Target, the mRNA interferase RelE from Pseudomonadota: MTIYSLDIPEVVRDELYALDYSVAERFVKKLRKILHNPHVPKNKLRGLPNCYKIKLRDDGIRGVYQVHDQEITVLLIAVCKRDKSAVYETAKDRL

Starting nanobody: QVQLVESGGGLVQAGGSLRLSCAASGITFGNYFAGWYRQAPGKERELVAGISGSGSTQYYADSVKGRFTISRDNAKNTVYLQMNSLKPEDTAVYYCAALVFDESARRYWGQGTQVTVSS

A model of the two together, with the target as the first chain:
Amino acid sequence: MTIYSLDIPEVVRDELYALDYSVAERFVKKLRKILHNPHVPKNKLRGLPNCYKIKLRDDGIRGVYQVHDQEITVLLIAVCKRDKSAVYETAKDRL
Amino acid sequence: QVQLVESGGGLVQAGGSLRLSCAASGITFGNYFAGWYRQAPGKERELVAGISGSGSTQYYADSVKGRFTISRDNAKNTVYLQMNSLKPEDTAVYYCAALVFDESARRYWGQGTQVTVSS
Repeated sequence: MTIYSLDIPEVVRDELYALDYSVAERFVKKLRKILHNPHVPKNKLRGLPNCYKIKLRDDGIRGVYQVHDQEITVLLIAVCKRDKSAVYETAKDRL
Repeated sequence: QVQLVESGGGLVQAGGSLRLSCAASGITFGNYFAGWYRQAPGKERELVAGISGSGSTQYYADSVKGRFTISRDNAKNTVYLQMNSLKPEDTAVYYCAALVFDESARRYWGQGTQVTVSS
């Protein structure tokens, strides 16, 4: 079982570090699960190559990541609070 | 390599105060959430206080609100827990933690420091 590395651009780091501690803790737990198994068919996004959604439903957090299998890397593209259409458009702009 | 080193624990009388320090290295300041956890004998480790990377937001467990204050000094890359009005039930090993969005997306732990509050 291959564990993927996480690649987080600085703009996304800023988005993550704006979260509250408890939300960030839950998000880290979810990211770790993704790094062990990043291809989640039910979350695959159409129109964005190898991109998947990630969400913390109770916290209103939405994210998009892209899987790079050759580099064994998960690239975190966007994270935002409350507006999933915004996170999708942001991900499109960053790809 | 991320390392967290706690200090400031010890024995104190009920009603007393202690200040815990956690010196962080191997991570860029502002790029981690910091937290203090505690674990009493026979109990699970629990989050006591947390602070955002900027220091702008804090979390406190209900059992310590009004008595404990978490803070951080960005210039020293150090996180503090000021513990006032200590009670015997605060007796535990206290752990500093850093929640880091690095390539592994993980929480890092210090070695722990014992706090003992006698009646």

The site is a largely helical surface running from target E10 to L35, together with the strand at S5 and L6. Residues are numbered sequentially along each chain, without an antibody scheme. All structures, and all judgements of whether binding rises, falls or holds, come from computation rather than measurement. Each variant is made from and compared with the baseline, the best design up to that point.

L99V shortens a CDR3 leucine that rests on target A24 and E25. Under this substitution, predicted affinity drops sharply, and the starting design remains the baseline. No reliable complex emerges, so contacts cannot explain the loss.

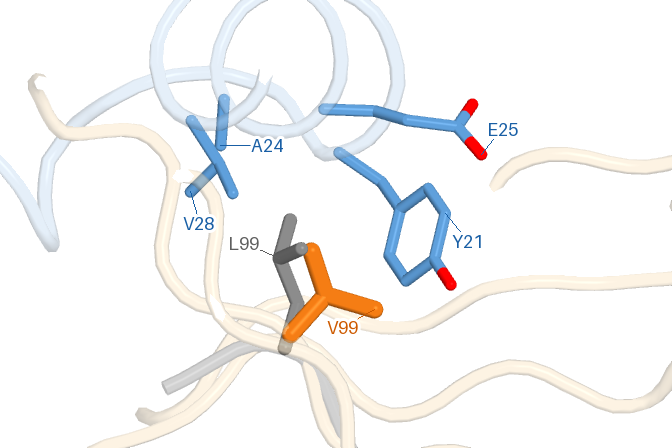
L99V laid onto the earlier pose, with the old side chain gray, the new one orange and target Y21, A24, E25 and V28 blue. Each close-up shows one of several predicted models, with close polar atoms joined by dashes; the text follows the consensus of the predictions, so the two can differ.

R107L removes a CDR3 salt bridge to target E25. The variant is predicted to bind more strongly and becomes the baseline. Leucine only grazes target Y21 and E25, while framework Y37 now packs against E25 and binder F101 loses contact with target F27. The salt bridge may have been worth little after the cost of shedding water.

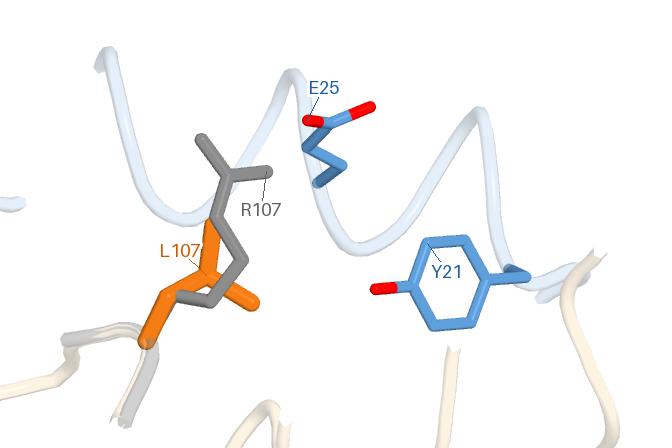
R107L with target Y21 and E25.

N31F replaces a CDR1 asparagine whose backbone hydrogen-bonds to target Y17. For this variant, the modelled interface binds worse, and the baseline stands. The backbone bond survives, the ring packs on Y17, and binder F101 reaches target I8. These added contacts do not account for the decline.

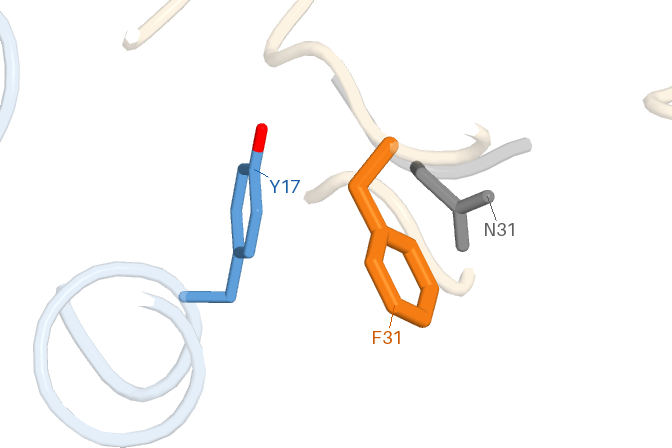
N31F with target Y17.

N31R puts arginine at the same Y17-bonded position. Modelled with the target, this variant appears a stronger binder and is carried forward. Arginine keeps the backbone bond, packs on target R13 and Y17, and forms a salt bridge with target D14. Binder F101 gains target I8 and F27, while binder A105 leaves target L31. Since phenylalanine also packed on Y17, charge pairing is the likelier benefit, despite the nearby positive R13.

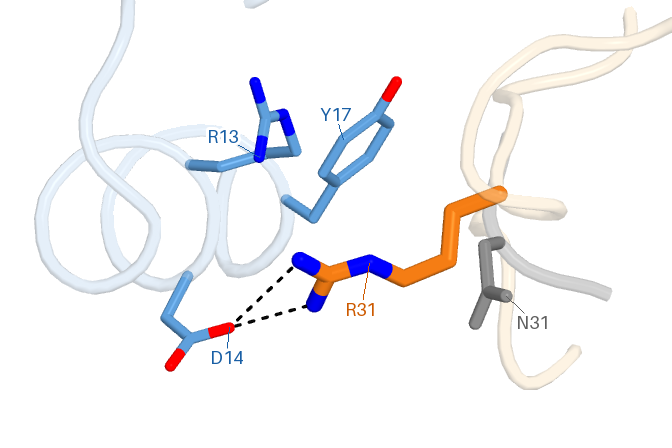
N31R with target R13, D14 and Y17.

I51L, E103D and L107N come together: I51 grazes target Y21, E103 pairs backbone to backbone with target L6, and L107 skims target Y21 and E25. Should they be adopted, the target is expected to be held far more weakly, so the baseline stays. D103 retains the pairing, and L51 and N107 remain peripheral. Neither a cause nor a responsible substitution is evident.

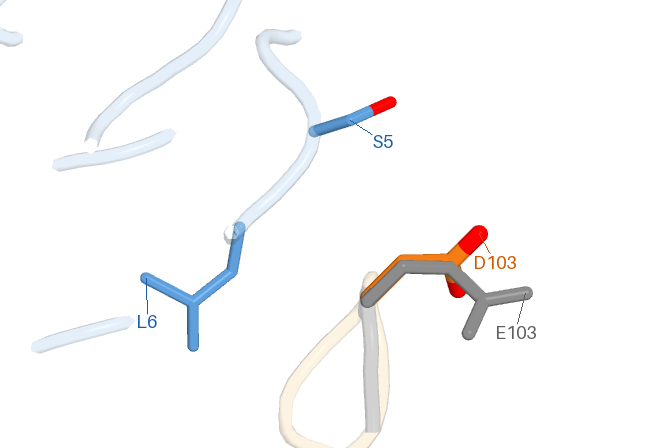
E103D with target S5 and L6.

L99V is now made in the current baseline, where leucine touches target A24, E25 and V28. Predicted affinity holds about steady, and the substitution is not retained. Valine keeps those contacts and adds target Y21, while binder F29 loses target R13. The contrast with the first variant suggests that tolerance of valine depends on the surrounding sequence.

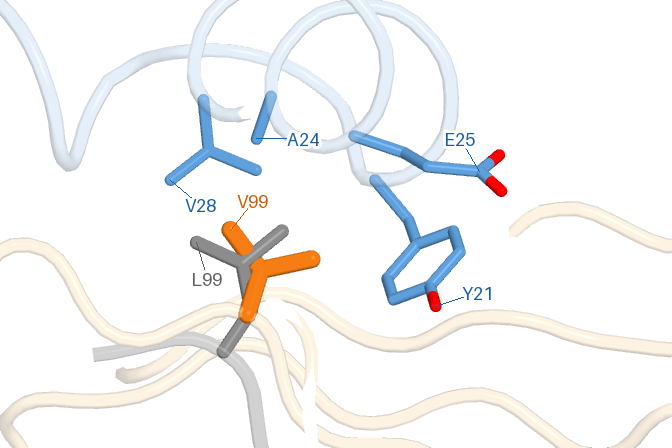
L99V with target Y21, A24, E25 and V28.

F29D replaces a CDR1 ring lying against target R13. The variant is computed to bind about as strongly as the baseline, which is kept. Aspartate forms a salt bridge with R13, apparently a fair exchange for the ring's packing.

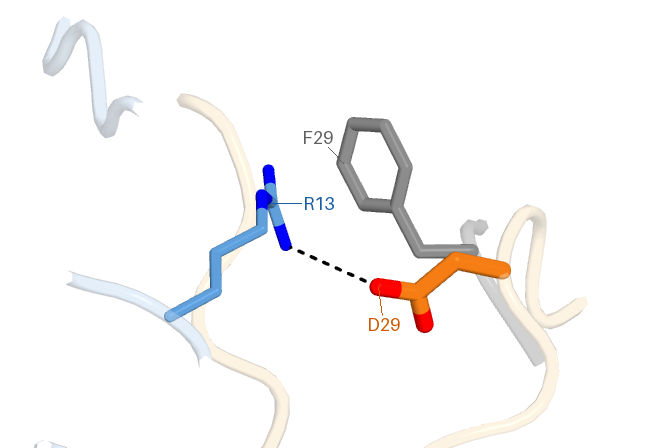
F29D with target R13.

F33V, G35Q and E103L alter a ring covering target Y17, L19, D20, Y21 and A24, a glycine skirting target Y21, and the partner of target L6. The interface is predicted to bind far worse, and the set is dropped. No dependable pose is found. Glutamine may crowd the space at position 35, but this is not tested alone.

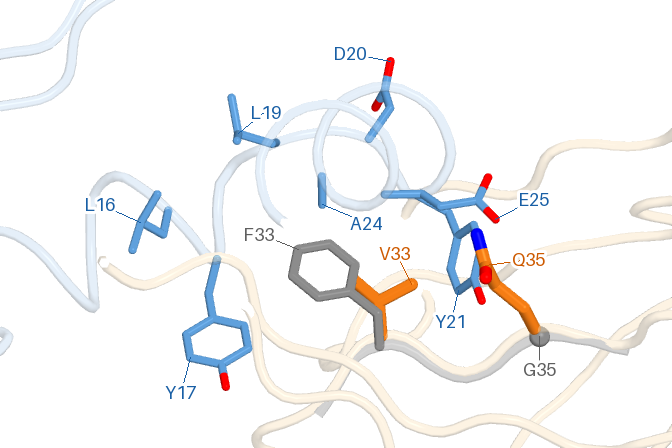
F33V and G35Q laid onto the earlier pose, with target L16, Y17, L19, D20, Y21, A24 and E25.

F29P exchanges the ring on target R13 for proline. In the model, this variant seems a weaker binder, leaving the baseline unchanged. Proline makes no lasting contact, and binder R31 loses both its salt bridge to target D14 and its packing on Y17. Proline's constrained backbone may shift CDR1.

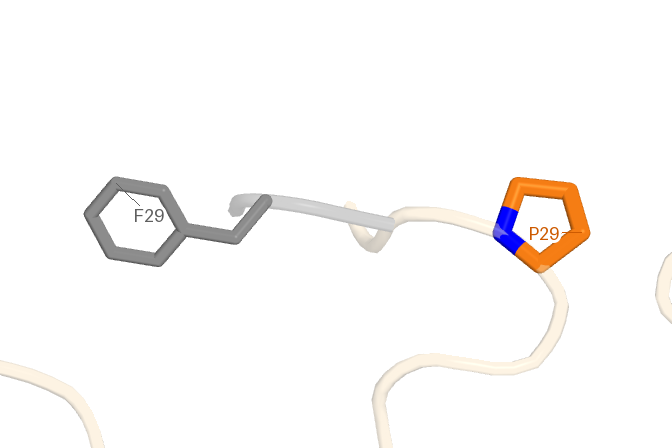
F29P, with the old binder laid onto the new pose and no target residue near enough to draw.

F33N, L99V and E103T change the ring spanning target Y17 to A24, the leucine on target A24, E25 and V28, and the partner of target L6. With all three, the target is predicted to be held more tightly, giving a new baseline. N33 hydrogen-bonds to the backbone of target L16 and packs on Y17 and A24, V99 adds target Y21, and T103 preserves the pairing. CDR2 also engages: S52 packs on target A18, and G53 and S54 bond backbone to backbone with target Y17. A smaller residue 33 may let that loop approach. L99V alone was neutral in this background, but the credit cannot be assigned further.

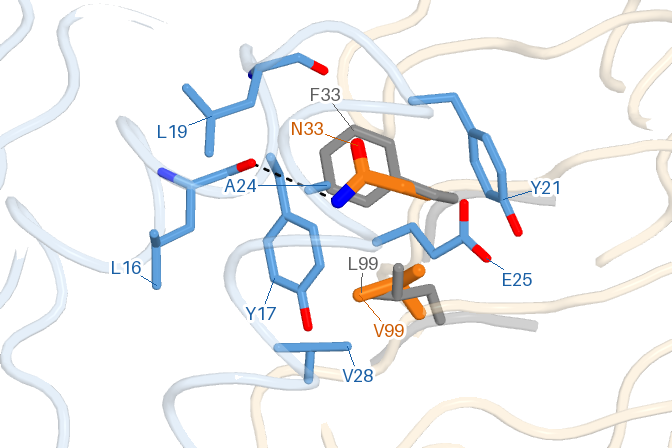
F33N and L99V with target L16, Y17, L19, Y21, A24, E25 and V28.

T57F replaces a CDR2 threonine hydrogen-bonded to target D20. Under T57F, computed affinity is essentially unchanged, and threonine stays. The ring merely brushes target A18, so the lost bond appears dispensable.

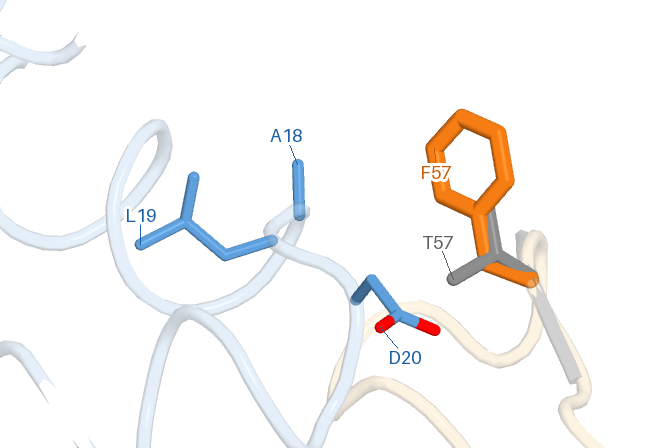
T57F with target A18, L19 and D20.

S52L enlarges the serine against target A18. The variant is predicted to bind much less strongly and is set aside. Leucine touches target A18 and D20, but binder N33 loses its bond to L16 and its packing on A24, and G53 loses its bond to Y17. The added bulk probably props CDR2 away from the target.

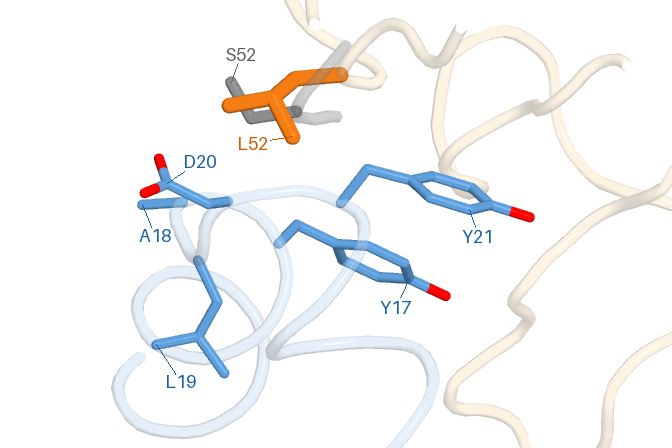
S52L with target Y17, A18, L19, D20 and Y21.

F29H, Y32T and G50D affect the ring on target R13 and residues lightly touching target Y17 and Y21, respectively. The modelled interface binds worse, so the baseline holds. H29 packs on and hydrogen-bonds to R13, T32 stays marginal, and D50 packs on Y21. Burying aspartate against an aromatic ring could be costly, though no substitution is isolated.

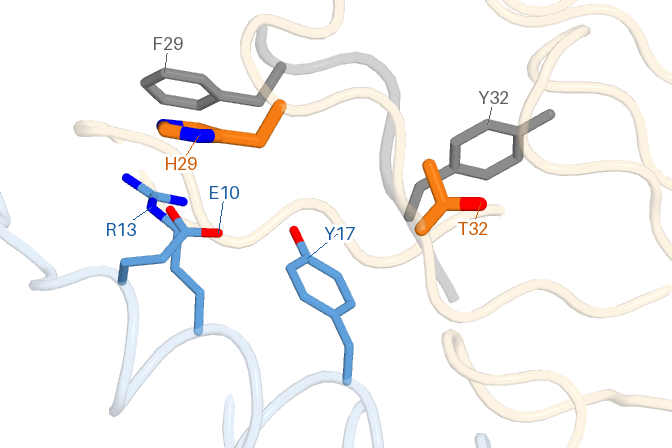
F29H and Y32T with target E10, R13 and Y17.

S104D changes a CDR3 serine whose backbone bonds to target R32. Modelled in complex, the variant seems no different as a binder and is not adopted. The backbone bond persists, and no salt bridge appears, which may be why the charge brings no benefit.

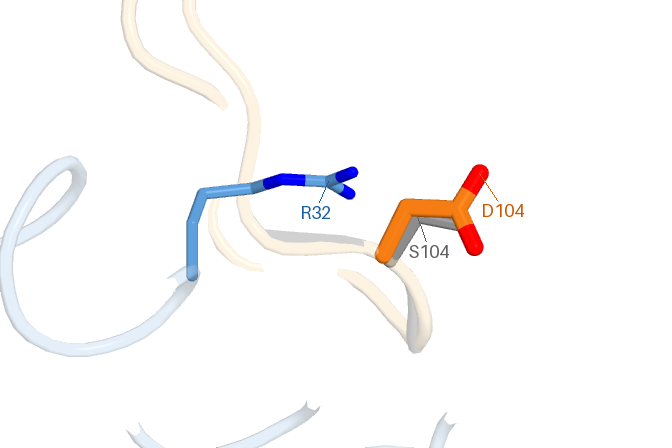
S104D with target R32.

F101L replaces the CDR3 ring set among target L16, Y17, A24, F27, V28 and L31, with backbone bonds to R13 and Y17. Were it adopted, the predicted hold on the target would be far weaker, so phenylalanine stays. Leucine reaches target I8 but gives up A24, F27, L31 and the bond to Y17. It is probably too small to fill this hydrophobic pocket.

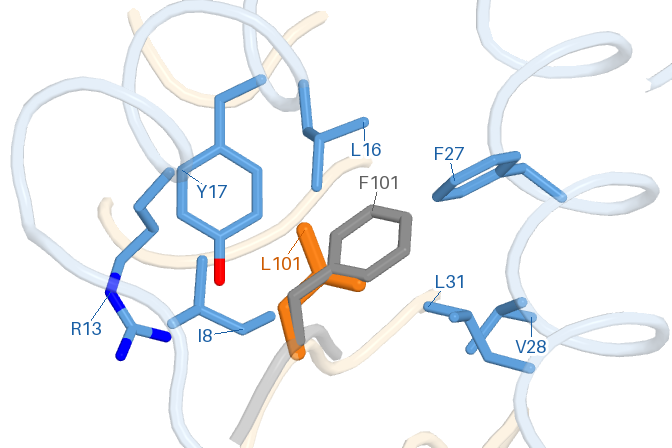
F101L with target I8, R13, L16, Y17, F27, V28 and L31.

S56G, D102Y and S104K alter a serine skimming target A18, an aspartate at the edge of target L6 and R13, and the serine bonded to target R32. Predicted affinity falls steeply, and none is kept. The complex cannot be placed with confidence. Lysine near the positive R32 is one possible, untested cause.

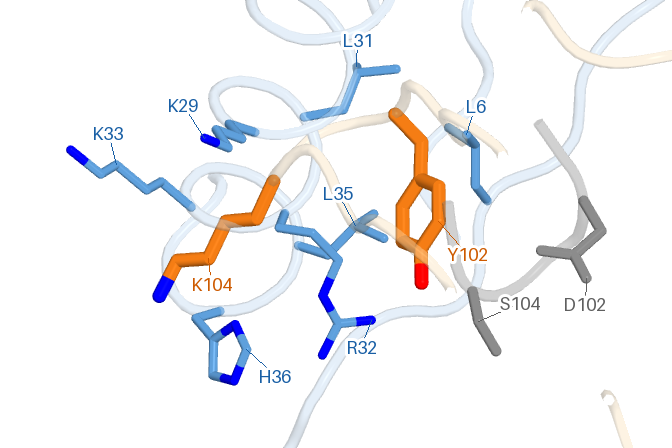
S104K and D102Y laid onto the earlier pose, with target L6, K29, L31, R32, K33, L35 and H36.

Y32L replaces a CDR1 tyrosine in faint contact with target Y17. The variant is computed to bind less strongly than the baseline, which stands. Leucine has no stable target contact, binder R31 loses its backbone bond to Y17, and the bond from binder N33 moves from target L16 to L19. Tyrosine may help by positioning its neighbours.

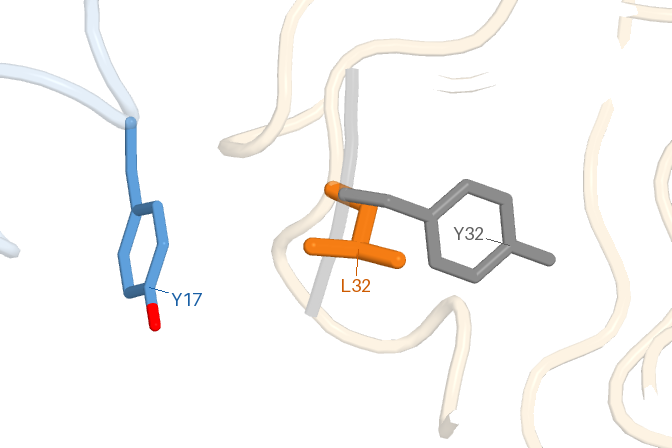
Y32L with target Y17.

G35N, S52G and R106Q change the glycine beside target Y21, the serine on target A18, and an arginine packed against target R32. The interface is predicted to bind far worse, and the baseline is retained. G52 and Q106 make only glancing contacts. N35 packs on Y21, while framework Y37 loses its hydrogen bond to that residue and L47 its packing. Asparagine may displace Y21, although the effects cannot be separated.

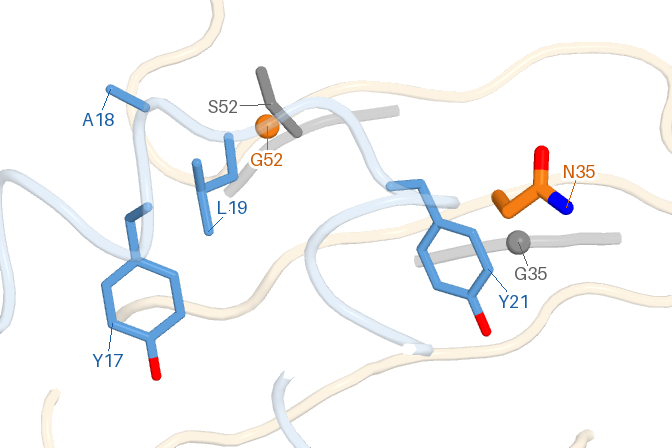
S52G and G35N with target Y17, A18, L19 and Y21.

The best design carries N31R, F33N, L99V, E103T and R107L. It has a confidently modelled interface and is predicted to bind far better than the start.

Final nanobody: QVQLVESGGGLVQAGGSLRLSCAASGITFGRYNAGWYRQAPGKERELVAGISGSGSTQYYADSVKGRFTISRDNAKNTVYLQMNSLKPEDTAVYYCAAVVFDTSARLYWGQGTQVTVSS

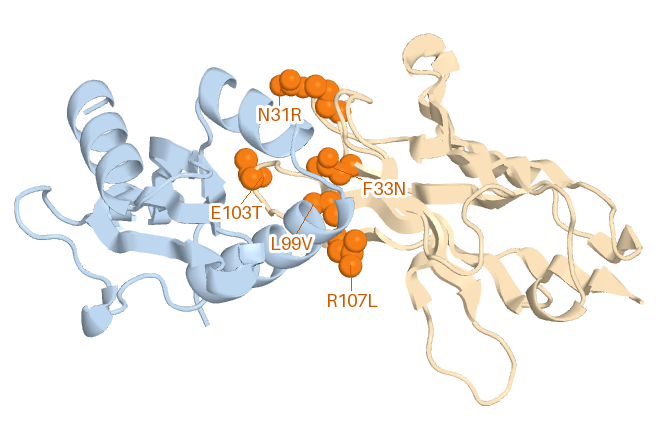
The final complex, with the target pale blue, the binder pale orange and side chains that differ from the start as orange spheres.

The predictions favor a large aromatic at binder position 101, filling the pocket between target L16 and L31, and arginine at 31, which pairs with target E10 and D14 in the final model. They favor a small residue at 52, as with serine, so that the CDR2 backbone can meet target Y17, and leucine over arginine at 107. Asparagine at 33, valine at 99 and threonine at 103 are supported as a set. Framework Y37 and L47 hold target Y21, while the backbones of 103 and 104 engage target L6 and R32. Positions 57 and 104 tolerate the single changes tried, and 29 accepts a ring or an acid against target R13. The models argue against proline at 29, phenylalanine at 31, and leucine at 32, 52 or 101. Replacing the glycines at 35 and 50 beside target Y21 also looks risky, although that evidence comes only from combined substitutions.